Substitutions in a Helical Minibinder Against CopC

The target is the copper resistance protein CopC from Pseudomonas.

Target sequence, possibly a single domain: MAIVGLMIGLMIGRLTTPEPLELQQVEPAADGLVVWFNDEPKLHGEHIDGTVALLFDAQGKAANGQLKVNGKDVNWRIRKTDAGLLLNLVAARPLRGEWSGAEVDGRWRLEIHLQEQ

Starting binder sequence: SNEDESRLRFIIAILTTVIQLIREYRRARRRGASEEELEEIEQEIRILLRIAIKLLIRFIRSLA

Every structure and outcome described here is computed rather than measured, so each statement about binding is a prediction.

The starting binder is the first template, the design on which substitutions are made until a better one replaces it. The first step, A13F, changes an alanine on helix 1 that rests against the target's Leu55. By the model, the variant is less likely to bind. Phe13 only grazes target Ala83, and the binder shifts, gaining some contacts while its Phe10 leaves target Glu46 and Ala53 and its Ser6 loses a hydrogen bond to target His44. The ring probably cannot fit where the methyl group sits.

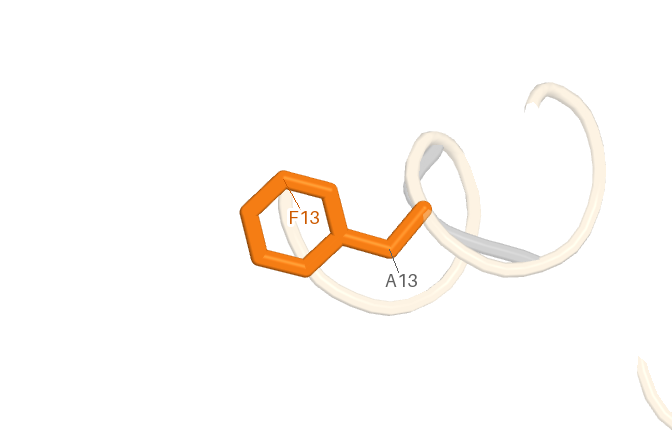
A13F, with the old binder laid onto the new pose, the old side chain gray and the new one orange; target residues, blue in close-ups, are too distant to appear here. Each close-up shows one of several predicted models, with close polar atoms joined by dashes; the description keeps to bonds found in a majority of the models.

L48K, on helix 2, replaces a leucine that lightly brushes the target's Leu86 and Asn88. The model rates binding as less likely. Lys48 hydrogen-bonds to Asn88, but the binder's Arg50 loses its salt bridge to target Asp49, among other changes. One hydrogen bond may not repay the cost of partly burying a charge.

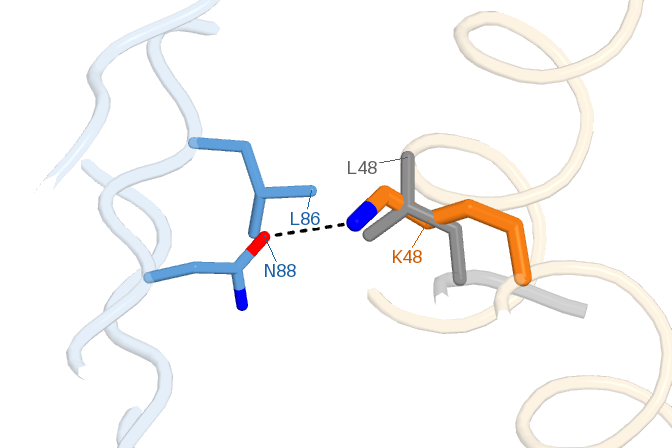
L48K beside target Leu86 and Asn88.

Q20M alters a helix 1 glutamine in marginal contact with target Lys80, Thr81 and Asp82. The predicted chance of binding hardly moves, and the template stays. Met20 merely skims target Arg79 and Lys80, so it seems to find little surface to bury.

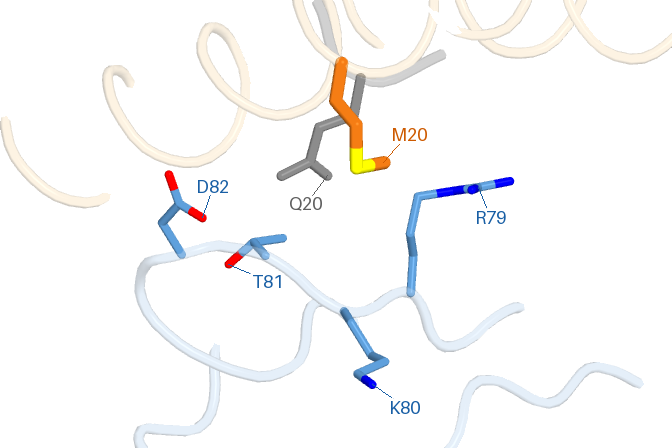
Q20M with target Arg79, Lys80, Thr81 and Asp82.

K54H replaces a helix 2 lysine that lies against target Ile48 and Asp49 and forms a salt bridge with the latter. This design is less likely to bind, according to the model. His54 keeps only the Ile48 contact, and the binder's Ser6 and Phe10 also lose contacts. Shorter and mostly uncharged, histidine is presumably a poorer partner for the aspartate.

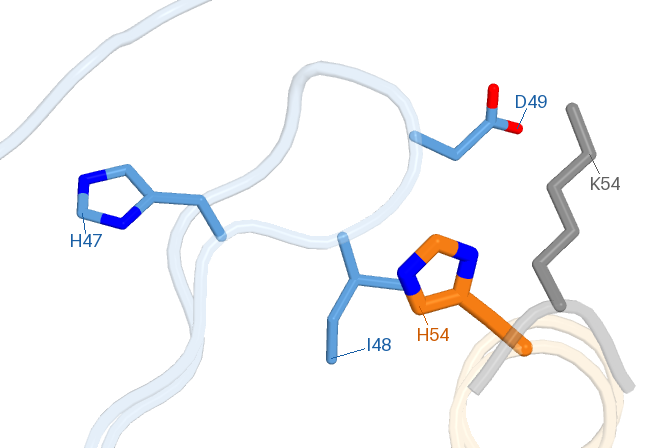
K54H near target His47, Ile48 and Asp49.

K54Y exchanges the same lysine, with its link to target Asp49, for tyrosine. Binding is again predicted to be less likely. The model cannot place this binder reliably, so no contacts explain the result, although the lost charge is a plausible cause.

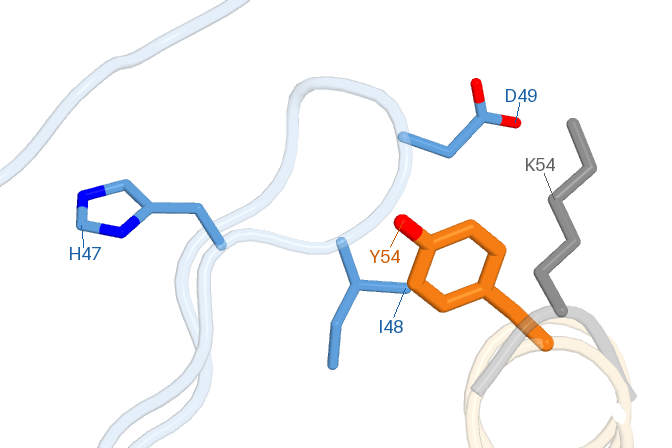
K54Y with target His47, Ile48 and Asp49.

The next step pairs S6Q with L55V. In the template, Ser6 on helix 1 hydrogen-bonds to target His44, and the binder's Leu55 on helix 2 sits against target Glu46 and Ile48. Together the substitutions make binding less likely in the model. Gln6 touches His44 without the hydrogen bond, and Val55 keeps both neighbours. The binder's Arg7 gains a salt bridge to Glu46, while its Phe10 leaves target Leu54. Neither substitution can be blamed separately.

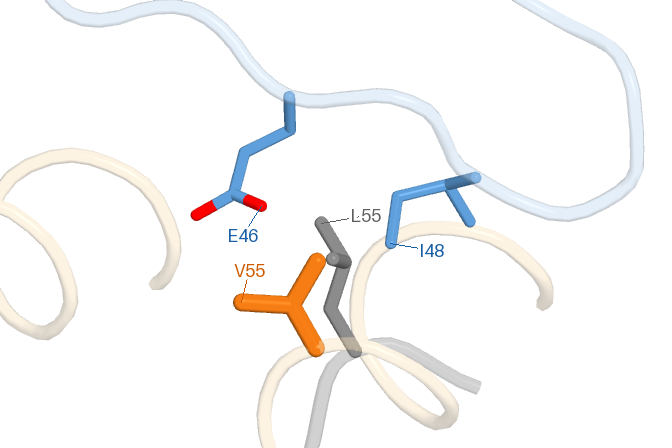
L55V beside target Glu46 and Ile48.

S6E changes only the serine that bonds to target His44. The model finds this variant about as likely to bind as the template, which is retained. Glu6 scarcely reaches the histidine, suggesting that the hydrogen bond is dispensable.

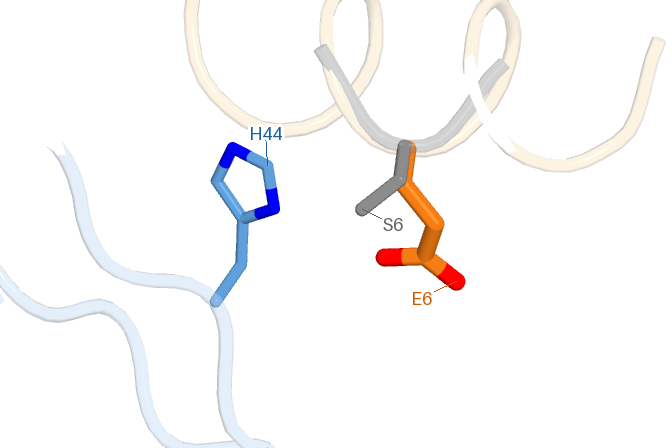
S6E next to target His44.

E24K reverses the charge of a helix 1 glutamate that forms a salt bridge with target Arg79. The modelled likelihood of binding falls. Lys24 has no lasting contact with the target, probably because the arginine that attracts a carboxylate repels an amine.

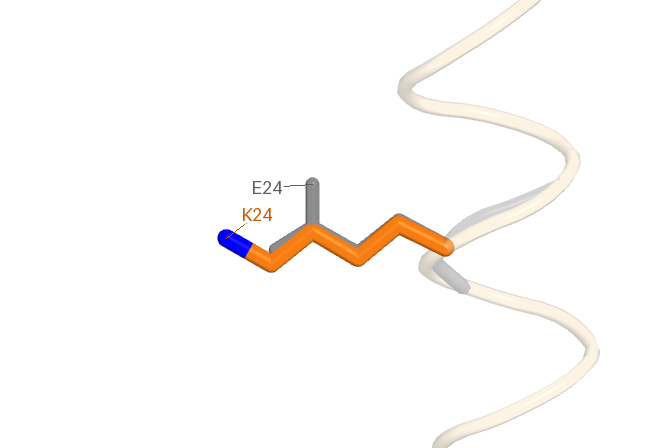
E24K, with the old binder laid onto the new pose and no target residue near enough to draw.

L21W and K54Y are made together, replacing a helix 1 leucine that leans on target Arg79 and the lysine paired with target Asp49. The result is less likely to bind, by the model. Trp21 finds no steady partner, Tyr54 lies against target Ile48 and Asp49 without a salt bridge, and the binder's Ser6 and Phe10 lose contacts. Since K54Y is unfavourable alone, the tryptophan's share is unclear.

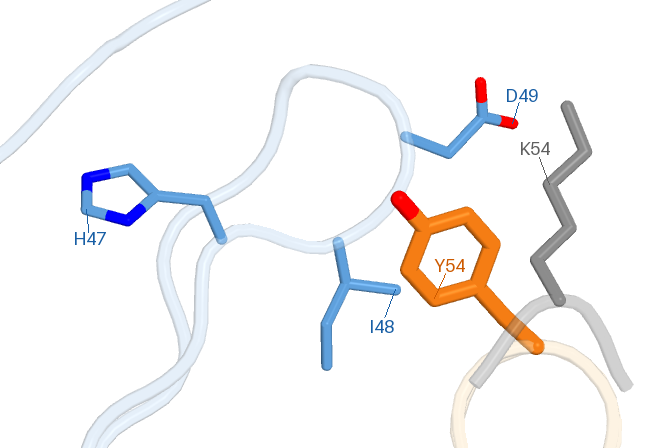
K54Y in the double variant, with target His47, Ile48 and Asp49.

K54N puts a small amide in place of the lysine that bridges to target Asp49. The model judges it less likely to bind, and the template remains the starting design. Asn54 still touches target Ile48 and even hydrogen-bonds to Asp49. With histidine, tyrosine and asparagine all falling short, the position appears to need lysine's charge, perhaps along with its reach.

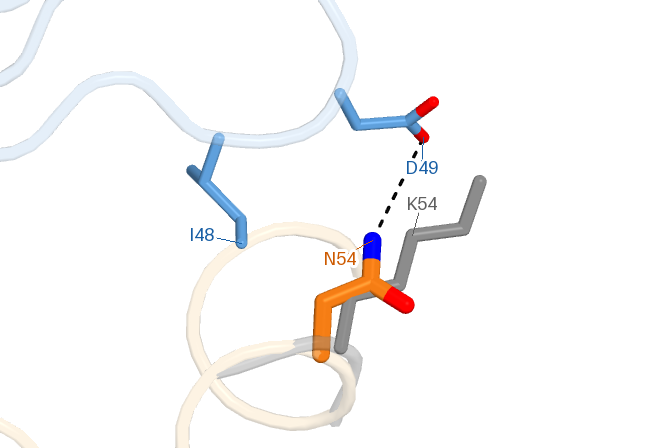
K54N beside target Ile48 and Asp49.

E44K and R50L alter two charged residues on helix 2: Glu44 forms salt bridges with target Arg77 and Arg79, and Arg50 forms one with target Asp49. Predicted binding becomes less likely. The binder adopts a different pose, with Lys44 against Arg79 and Leu50 against target Ile48. Losing the charge pairs may unseat the helix, but the two effects cannot be separated.

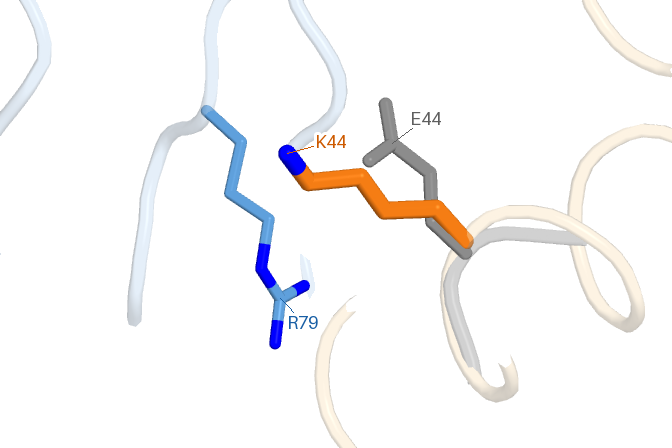
E44K near target Arg79, with the old binder laid onto the new pose.

T17V swaps a hydroxyl for a methyl group in a helix 1 residue that rests on target Arg79. By the model, this design is more likely to bind, and it becomes the template. Val17 keeps the Arg79 contact, and the binder's Ile47 now meets target Val90. Valine has nearly the shape of threonine and probably better suits the hydrocarbon stem of the arginine.

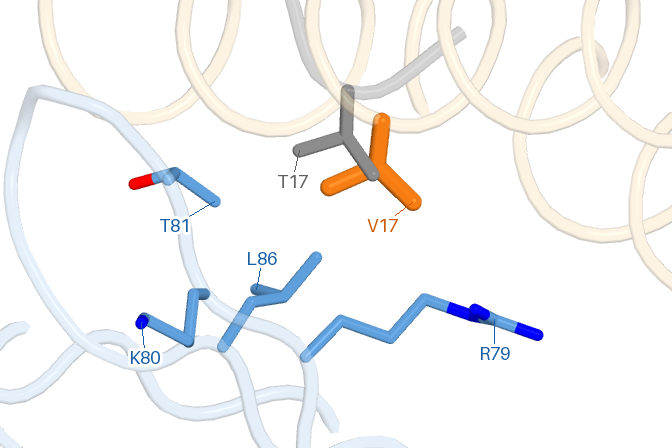
T17V among target Arg79, Lys80, Thr81 and Leu86.

Q43S shortens a helix 2 glutamine that has no stable contact with the target. Binding is predicted to be about as likely as before, so the substitution is not kept. Ser43 also lacks a steady partner, consistent with a position outside the interface.

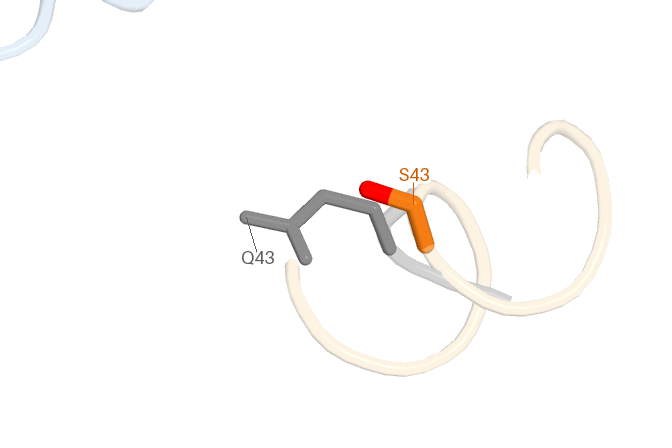
Q43S, with no target residue near enough to draw.

I51F replaces a helix 2 isoleucine that sits against target Ile48 and Thr51. The model finds the variant far more likely to bind, and Phe51 joins Val17 in the template. The ring keeps both contacts and extends to target Glu46 and Ala53. Elsewhere, the binder's Val17, Ile47 and Leu48 gain packing against target Leu86, Thr51 and Asn88, respectively. The small side chains of Thr51 and Ala53 probably leave a hollow on the target's strands that phenylalanine fills better than isoleucine.

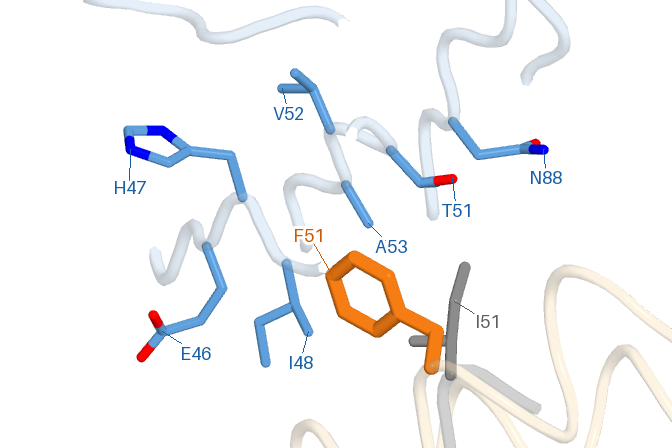
I51F with surrounding target residues, including Glu46, Ile48, Thr51 and Ala53.

T16Q and E44Q introduce a glutamine on each helix. In the current template, Thr16 only brushes target Thr81, while Glu44 forms salt bridges with target Arg77 and Arg79. The pair raises the modelled likelihood of binding, and both are carried forward. Gln16 lies against target Asp82 and hydrogen-bonds to its backbone and side chain. Gln44 gives up the salt bridges but rests on Arg77 and hydrogen-bonds to it. The added reach to the Asp82 loop may explain the gain, although neither substitution is tested alone.

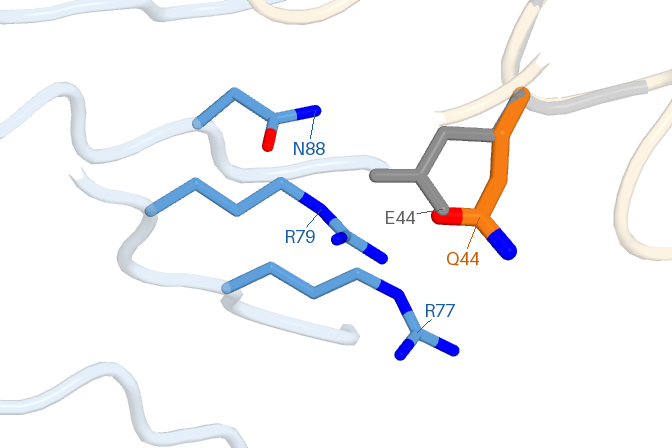
E44Q with target Arg77, Arg79 and Asn88.

R9V replaces a helix 1 arginine that lies against target Ala83. The model sees little change in the chance of binding, and the template keeps arginine. Val9 makes only glancing contact with target Leu55 and Ala83, and the binder's Arg58 leaves target Ile48, so the lost packing seems to matter little.

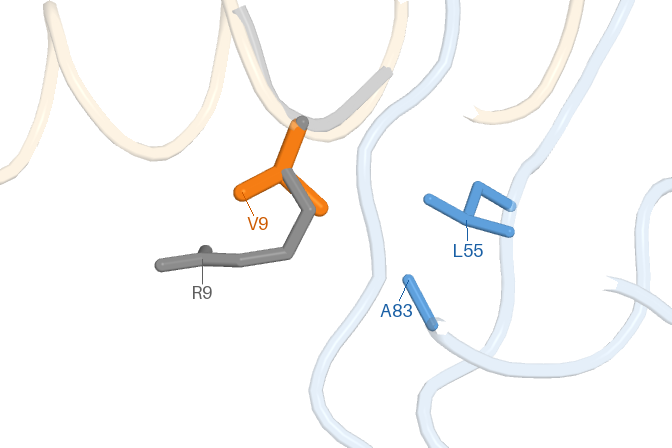
R9V near target Leu55 and Ala83.

The best design carries T16Q, T17V, E44Q and I51F. Its interface is confidently predicted, and by the model it is far more likely to bind than the starting binder.

Final binder sequence: SNEDESRLRFIIAILQVVIQLIREYRRARRRGASEEELEEIEQQIRILLRFAIKLLIRFIRSLA

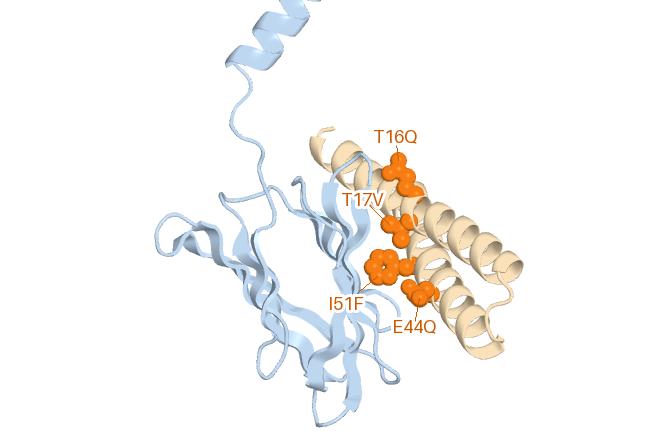
The final complex, with the target pale blue, the binder pale orange and the side chains that differ from the start as orange spheres.

The predictions favour a binder that lays a hydrophobic core across the target's strands. Aromatic rings at binder positions 10 and 51 cover the area around target Glu46 and Ala53, with Phe51 giving the largest gain. The binder's Ile14, Val17, Leu21, Ile47, Leu48 and Leu55 extend this surface, and position 13 does better with a small side chain. Around the core, the model prefers complementary charges, notably binder Lys54 against target Asp49 and binder Glu24 against target Arg79; the binder's Arg50 and Arg58 add salt bridges to target Asp49 and Glu46. Glutamines at positions 16 and 44, favoured as a pair, hydrogen-bond to target Asp82 and Arg77.

Binder positions 6, 9, 20 and 43 tolerate the single substitutions tried. The predictions argue against a bulky ring at 13, lysine at 24 or 48, loss of the positive charge at 54, and combining lysine at 44 with leucine at 50.